The starting design is a helical minibinder of 79 residues, modelled against a helix-turn-helix domain protein from Methanomethylovorans. All structures and outcomes here are computed, not measured in an assay.

Starting design: SLSPEELKRLKKRFRELYRRYGKDFTPEMRRFFDFFMNYDPDNPSSSSPSDPSLFPFAPEMDLDDMEAFLKFMERNIRR

Target: MPMSEDPLKSSRKEWIEKIKKEKGIVRNPTEDHDIGLKTLQNPVRRKILSFLAEADRTIEDIQNGFKVDRMQAKFHLDMLENALYIEKIAADGIEQYHLSPRGEAYLENVKPGNVNRKL

Predicted starting complex, target first:
Amino acid sequence: MPMSEDPLKSSRKEWIEKIKKEKGIVRNPTEDHDIGLKTLQNPVRRKILSFLAEADRTIEDIQNGFKVDRMQAKFHLDMLENALYIEKIAADGIEQYHLSPRGEAYLENVKPGNVNRKL
Amino acid sequence: SLSPEELKRLKKRFRELYRRYGKDFTPEMRRFFDFFMNYDPDNPSSSSPSDPSLFPFAPEMDLDDMEAFLKFMERNIRR
């Protein structure tokens, strides 16, 4: 059976459009791309994505892992959430952050091929 | 680079935010406010903090990060 396109890419696009519809976000794909690029300019936010790839994390986990106070952690997490790289979840009444399909895609594109150069 | 008028508008908004809510600023908000009010796009090295861990985006700061942080502060202070 021929593979159509990369099913992961298709699934990620579907997820993005689903979330935009659910949250009432009115952004075209060019705007999404621009927001994503600007969000990941900061190396702390890129490292937060890697940290979330290991497990879902609380804001306290981010504070401790990156030696930042709660306001700094919240700012970075809000930026990542607005760019749809992460999503907020609740587990047993505890708010956690989860790597989204878009965040997974980013990390797959920066995997070994020696592209984490400019950090 | 920032246009002088855009920077002036952002400084005015930060100044108003500080006037209204300055007693509620965390130490990090105060350090960012001081950094931003003294930021000189023509000589950024004189404005930059020496320790990047004091400002989450100071070394790579651009207009988009400055505006995003302002909006974030407004949401997190006012409610």

Binder helix 4 supplies much of the interface. Its Phe69 and Phe72 lie against target Met71 and Phe75, while its Asp64 and Asp65 form salt bridges with target Lys38 and Arg45, respectively. Helix 2 leans on target Asp69 and Met71, and helix 3 meets target Asn42 and Pro43.

Each variant is made from, and compared with, the best design so far, called the parent sequence. Residues and helices belong to the binder unless marked as the target's.

What does p.Glu28His do in helix 2, where the glutamate rests against target Asp69?

Result: Predicted affinity is essentially unchanged, and the parent sequence stays. His28 keeps the contact and adds a hydrogen bond to target Asp69, but neither this bond nor the removal of a negative charge seems to count for much.

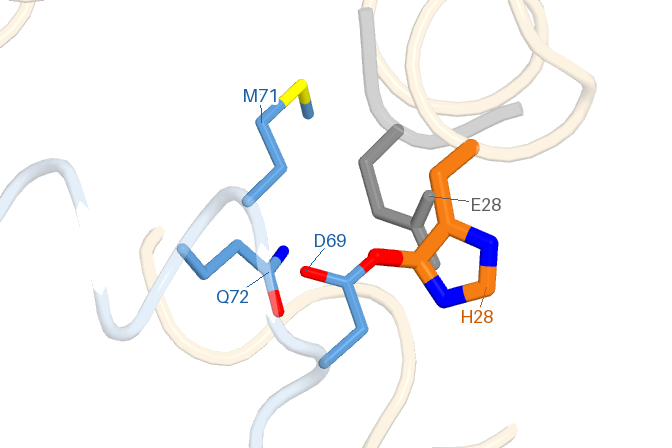
The p.Glu28His site, with the old side chain gray, the new one orange, and target Asp69, Met71 and Gln72 blue. Only one of the repeated predictions is pictured each time, with dashes for its possible hydrogen bonds; only those that persist from model to model count as bonds in the text.

Leu70, in helix 4, has no stable contact with the target. What follows from p.Leu70Val?

Result: The mutation is expected to enhance affinity and is carried forward. The smaller valine makes no lasting contact either, so the contacts do not explain the gain.

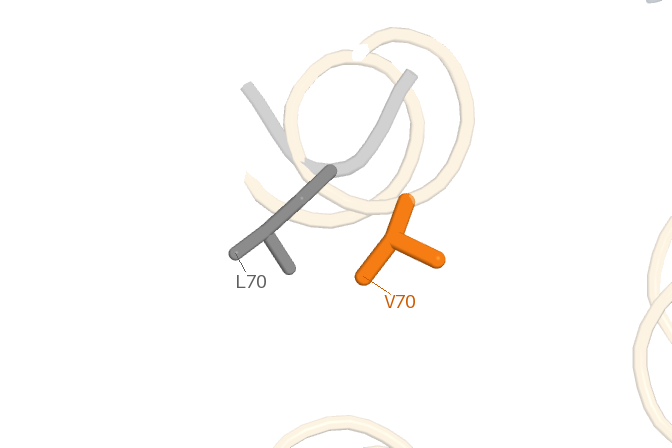
The p.Leu70Val site, with no target residue near enough to draw.

How does p.Leu54Phe + p.Ala68Asp + p.Phe69Leu fare? Leu54 in helix 3 grazes target Gln72. In helix 4, Ala68 touches target Phe75 and Met79, and Phe69 touches target Met71 and Phe75.

Result: Predicted affinity decreases, and the variant is dropped. Phe54 finds no regular partner. Asp68 keeps the alanine's contacts and forms a salt bridge with target Lys38. Leu69 retains only target Phe75, while Met73 now meets target Met71. Losing an aromatic ring or placing a charge beside nonpolar groups could be responsible, but the effects cannot be separated.

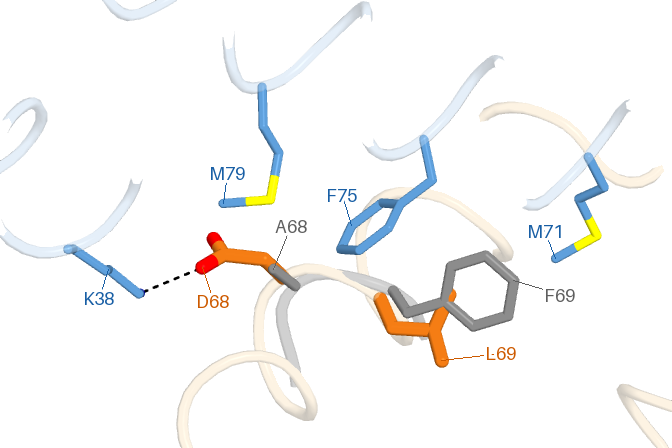
The p.Ala68Asp + p.Phe69Leu sites with target Lys38, Met71, Phe75 and Met79.

What happens with p.Phe72Arg, which replaces a helix 4 ring lying against target Met71, Lys74 and Phe75?

Result: Predicted affinity decreases sharply, so the mutation is not kept. The binder can no longer be placed reliably on the target. Arginine probably suits this site poorly because it removes a nonpolar face and brings positive charge near target Lys74.

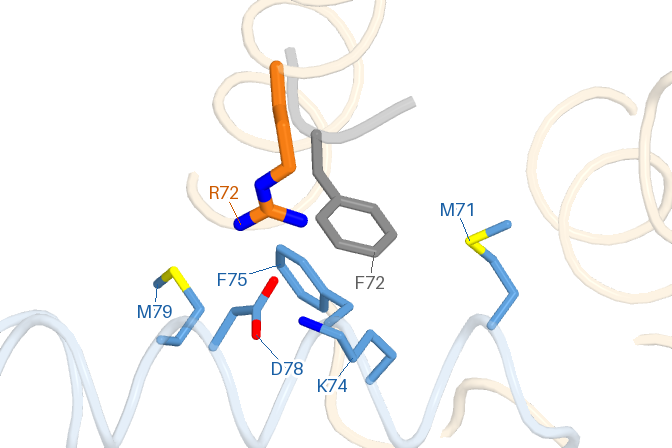
The p.Phe72Arg variant overlaid on the parent pose, with target Met71, Lys74, Phe75, Asp78 and Met79.

What is the effect of p.Lys12Arg + p.Phe72Trp + p.Asn76Glu? Phe72 touches target Met71, Lys74 and Phe75, whereas Lys12 in helix 1 and Asn76 in helix 4 lack consistent target partners.

Result: This variant is expected to enhance affinity and becomes the parent sequence. Trp72 preserves the old contacts and also reaches target Asp78, to which its ring NH can donate a hydrogen bond. Glu76 forms a salt bridge with target Lys74, although it sits near the negative target Asp78. Arg12 remains unengaged. The helix 4 changes are plausible contributors, but this variant isolates neither.

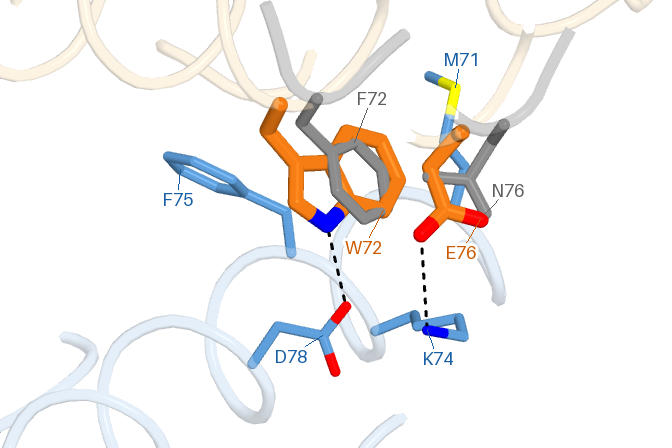
The p.Phe72Trp + p.Asn76Glu sites with target Met71, Lys74, Phe75 and Asp78.

Asp65 in helix 4 has a hydrogen bond to target Asn42 and a salt bridge with target Arg45. What does p.Asp65Gln do?

Result: It is expected to reduce affinity greatly, and aspartate stays. Gln65 only brushes target Asn42, Arg45 and Phe75. The longer, neutral amide cannot form the salt bridge, suggesting that this site favors a short acidic side chain.

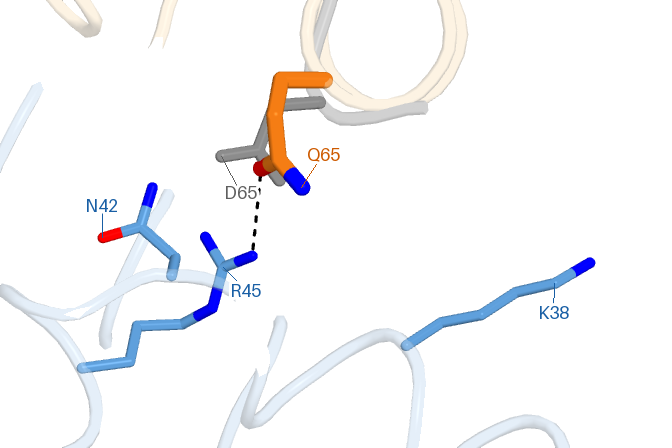
The p.Asp65Gln site with target Lys38, Asn42 and Arg45.

What comes of p.Met29Lys + p.Asp62His + p.Ala68Trp? Met29 in helix 2 rests on target Met71, loop residue Asp62 skims target Gln41, and Ala68 meets target Phe75 and Met79.

Result: Predicted affinity decreases, and none is retained. Lys29 still touches target Met71, His62 grazes target Lys38, and Trp68 adds target Asp78 and Asn82 to the alanine's contacts. The binder shifts, bringing Phe32 against target Met71, Gln72 and Phe75 and breaking the hydrogen bond from Asp65 to target Asn42. The bulky tryptophan may force this movement, though it is not tested alone.

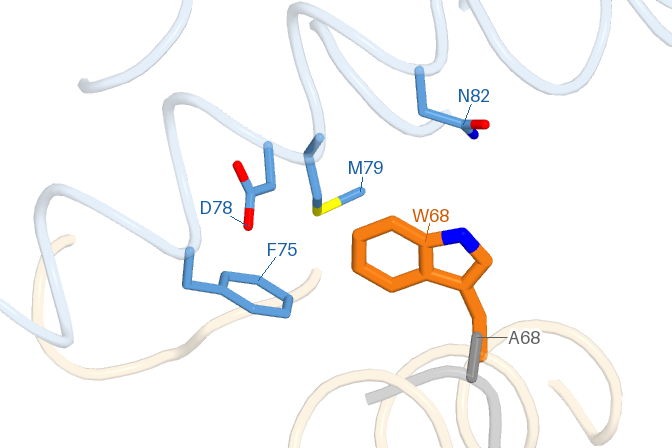
The p.Ala68Trp site, with the old binder overlaid on the new pose beside target Phe75, Asp78, Met79 and Asn82.

How does p.Pro59Glu fare at a helix 3 position with no persistent target contact?

Result: Predicted affinity increases greatly, and Glu59 joins the parent sequence. It has no stable target partner itself. Elsewhere, Phe32 meets target Met71, Ser53 hydrogen bonds to target Gln72, Asp51 approaches the like-charged target Asp69, and Ala68 leaves target Phe75. The benefit is probably indirect: replacing proline frees the backbone and may let helix 3 settle differently.

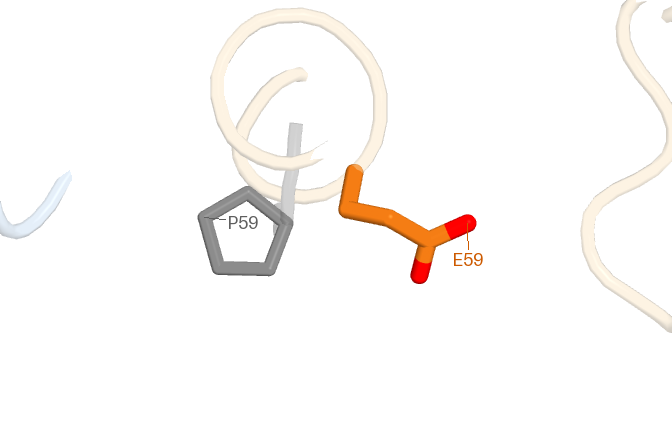
The p.Pro59Glu site, with no target residue within drawing range.

Phe32 in helix 2 now lies against target Met71. What happens with p.Phe32Ala?

Result: Predicted affinity holds about level, and the parent sequence stands. Ala32 still touches target Met71, and Glu60 gains contact with target Val44. The ring appears dispensable here.

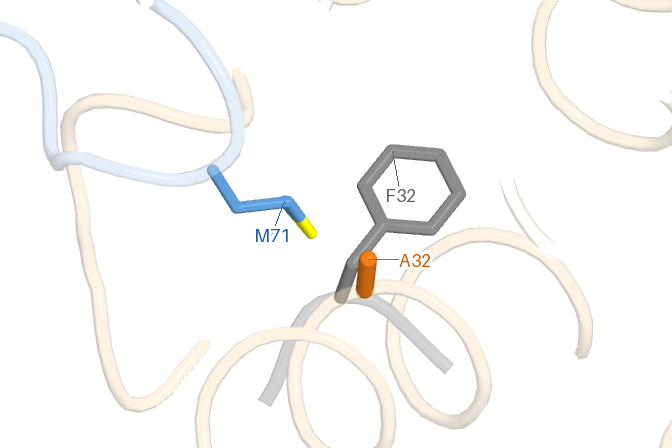
The p.Phe32Ala site with target Met71.

What does p.Trp72Phe do, given that the tryptophan touches target Met71, Lys74, Phe75 and Asp78 and hydrogen bonds to the last?

Result: The reversion is expected to reduce affinity, so tryptophan stays. Phe72 loses both interactions with target Asp78 but keeps the others, and Phe32 leaves target Met71. This single change supports a contribution from tryptophan itself, probably through its larger ring and hydrogen bond.

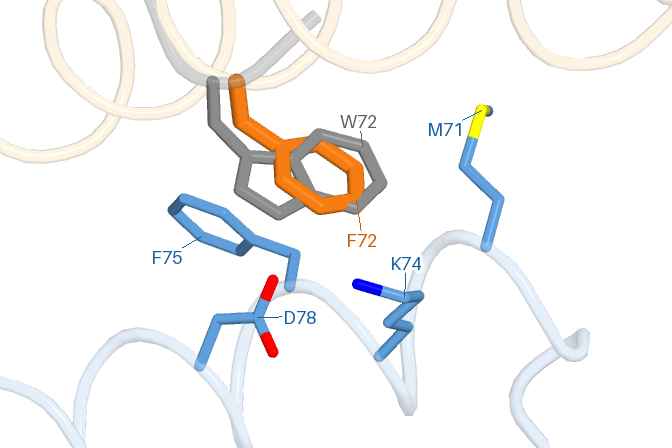
The p.Trp72Phe site with target Met71, Lys74, Phe75 and Asp78.

How does p.Trp72Tyr fare among those same target neighbors?

Result: Predicted affinity decreases steeply, and tyrosine is not adopted. Tyr72 touches only target Met71 and Phe75, and Glu76 loses its salt bridge with target Lys74. An aromatic ring with a hydrogen bond donor is apparently not enough, perhaps because the hydroxyl sits differently from tryptophan's NH.

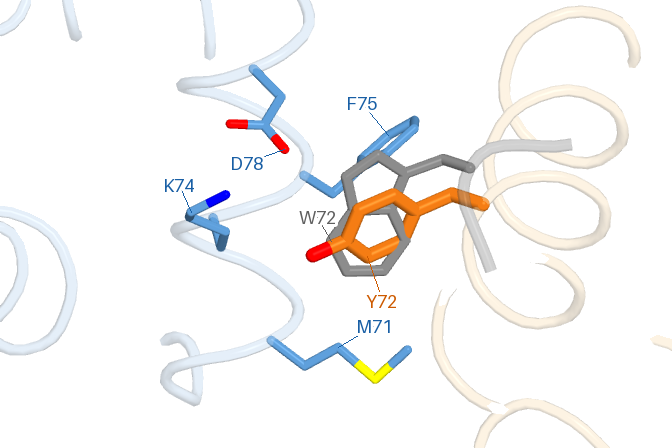
The p.Trp72Tyr site with target Met71, Lys74, Phe75 and Asp78.

Glu60 in helix 3 rests on target Pro43. What follows from p.Glu60Tyr?

Result: Little change in affinity is expected, and glutamate remains. Tyr60 covers target Val44 as well as target Pro43, but the added nonpolar contact seems to offer no net advantage.

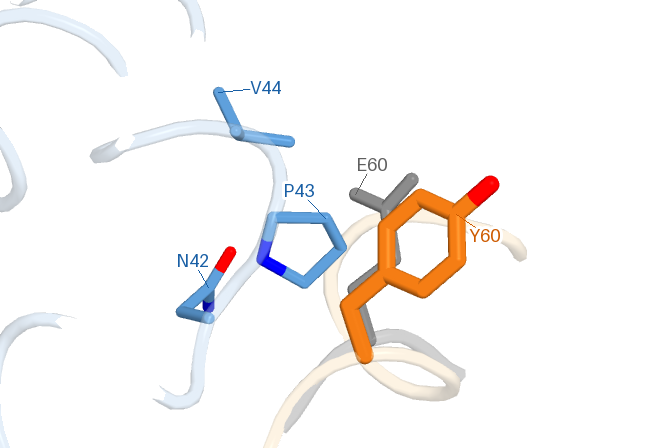
The p.Glu60Tyr site with target Asn42, Pro43 and Val44.

What is the effect of p.Phe69Trp, which enlarges a helix 4 ring touching target Met71 and Phe75?

Result: It is expected to reduce affinity strongly and is discarded. Trp69 keeps both partners, but Glu28 loses target Asp69 and Phe32 loses target Met71. The larger ring may crowd helix 2 away from the target.

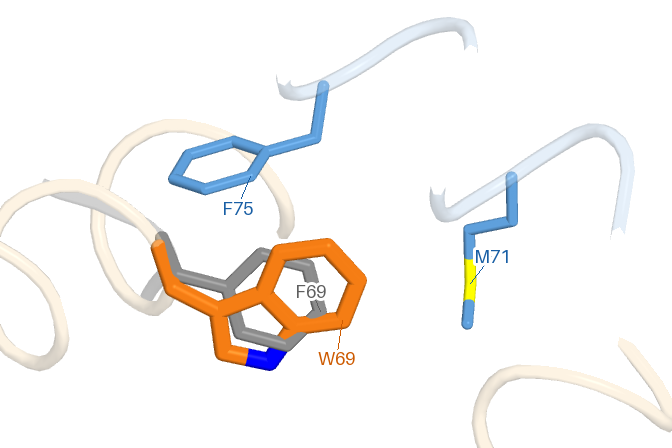
The p.Phe69Trp site with target Met71 and Phe75.

Phe57 in helix 3 nestles against target Gln72, Phe75 and His76. What does p.Phe57Tyr do?

Result: Predicted affinity decreases, so phenylalanine stays. Tyr57 instead meets target Val44 and Val68 and hydrogen bonds to the backbone of target Phe66. Other contacts rearrange: Arg31 pairs with target Asp69, and the Pro56 backbone replaces Ser53 in bonding to target Gln72. The hydroxyl's need for a polar partner may draw the ring out of a more favorable seat.

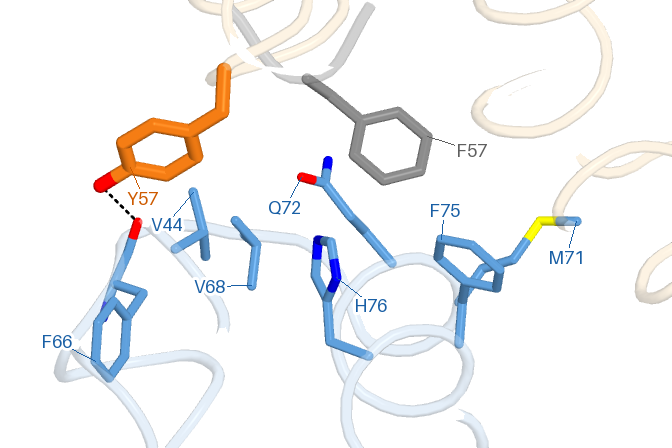
The p.Phe57Tyr site with target Val44, Phe66, Val68, Gln72, Phe75 and His76.

What happens when p.Glu60Asn puts a shorter, neutral side chain where glutamate touches target Pro43?

Result: Predicted affinity is much the same, and the parent sequence is kept. Asn60 maintains that contact and adds a backbone hydrogen bond with target Asn42. Together with the tyrosine variant, this suggests a tolerant position.

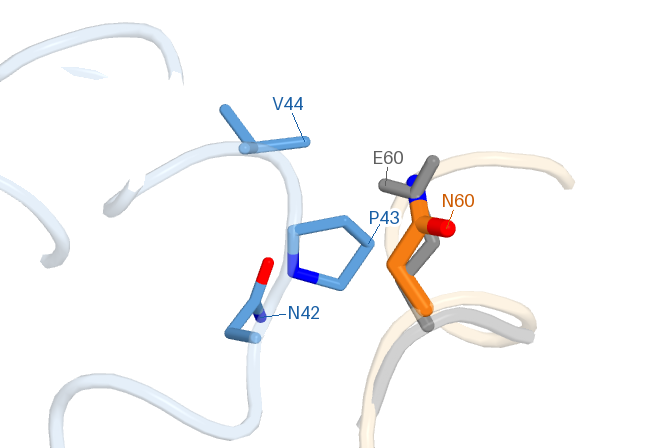
The p.Glu60Asn site with target Asn42, Pro43 and Val44.

How does p.Phe57Met + p.Asp62Glu + p.Glu76Ala fare? Phe57 touches target Gln72, Phe75 and His76, Asp62 grazes target Gln41, and Glu76 pairs with target Lys74 near target Asp78.

Result: A large decrease in affinity is predicted, and the variant is set aside. Met57 retains only target Gln72, while Glu62 and Ala76 have no lasting target contacts. Losing the ring's packing and the salt bridge could both matter, but their shares are unknown.

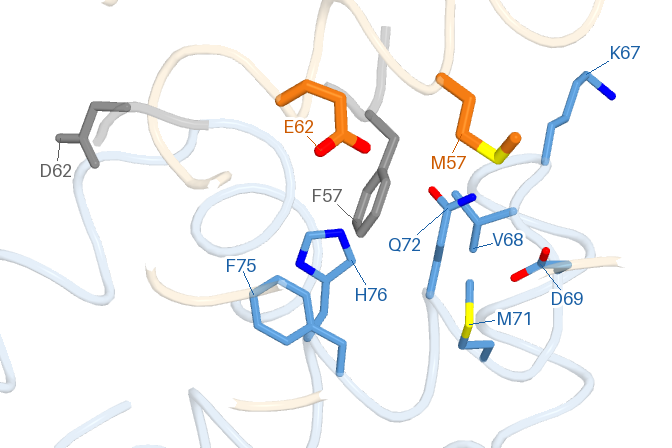
The p.Phe57Met + p.Asp62Glu sites with target residues including Met71, Gln72, Phe75 and His76.

What comes of p.Trp72Ser, which puts a small polar side chain where tryptophan lies against target Met71, Lys74 and Phe75 and hydrogen bonds to target Asp78?

Result: The mutation is expected to reduce affinity sharply, and tryptophan remains. The binder's position on the target becomes too uncertain to assign new contacts. Serine is probably too small to cover the surface that the double ring spans.

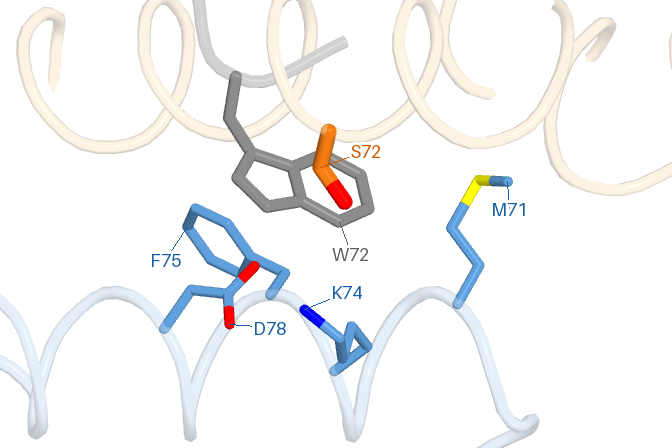
The p.Trp72Ser site with target Met71, Lys74, Phe75 and Asp78.

What does p.Glu76Tyr do in helix 4, where the glutamate forms a salt bridge with target Lys74 but lies close to the like-charged target Asp78?

Result: Predicted affinity decreases greatly, and glutamate is retained. Tyr76 lies against target Lys74 without pairing charges, Glu28 leaves target Met71, and Ser53 loses its hydrogen bond to target Gln72. The salt bridge likely outweighs the nearby repulsion, although tyrosine's bulk may also contribute.

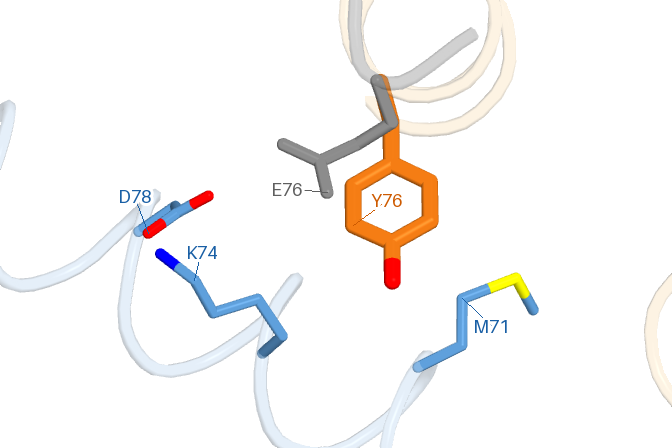
The p.Glu76Tyr site with target Met71, Lys74 and Asp78.

The best design overall carries p.Lys12Arg + p.Pro59Glu + p.Leu70Val + p.Phe72Trp + p.Asn76Glu. Its predicted affinity is far above that of the starting design, and its interface is modelled with confidence.

Final design: SLSPEELKRLKRRFRELYRRYGKDFTPEMRRFFDFFMNYDPDNPSSSSPSDPSLFPFAEEMDLDDMEAFVKWMEREIRR

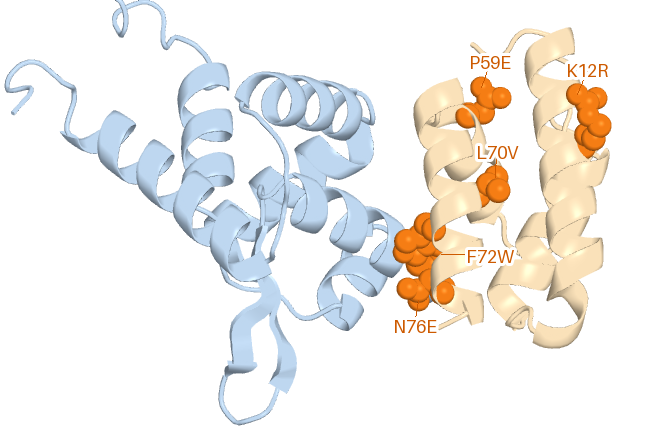
The whole final complex, with the target pale blue, the binder pale orange, and the side chains that differ from the start as orange spheres.

The predictions favor a binder that surrounds target Met71 and Phe75 with well-fitted aromatic rings. At position 72 they prefer tryptophan, which also hydrogen bonds to target Asp78; phenylalanine does less well, and tyrosine, arginine and serine do far worse. Positions 57 and 69 favor phenylalanine, and even the related tyrosine at 57 or tryptophan at 69 is best avoided.

Around these rings, the predictions favor acids facing the target's positive charges: Asp65 with target Arg45, and Glu76 with target Lys74. Every variant that neutralizes either has much lower predicted affinity. Keeping alanine at 68 is the cautious choice, though its replacements are tried only alongside other mutations.

Positions 28, 32 and 60 tolerate the substitutions tried, and an extra contact alone does not reliably raise predicted affinity. Positions with no lasting target contact also deserve attention, since the predictions favor valine over leucine at 70 and, strongly, glutamate over proline at 59.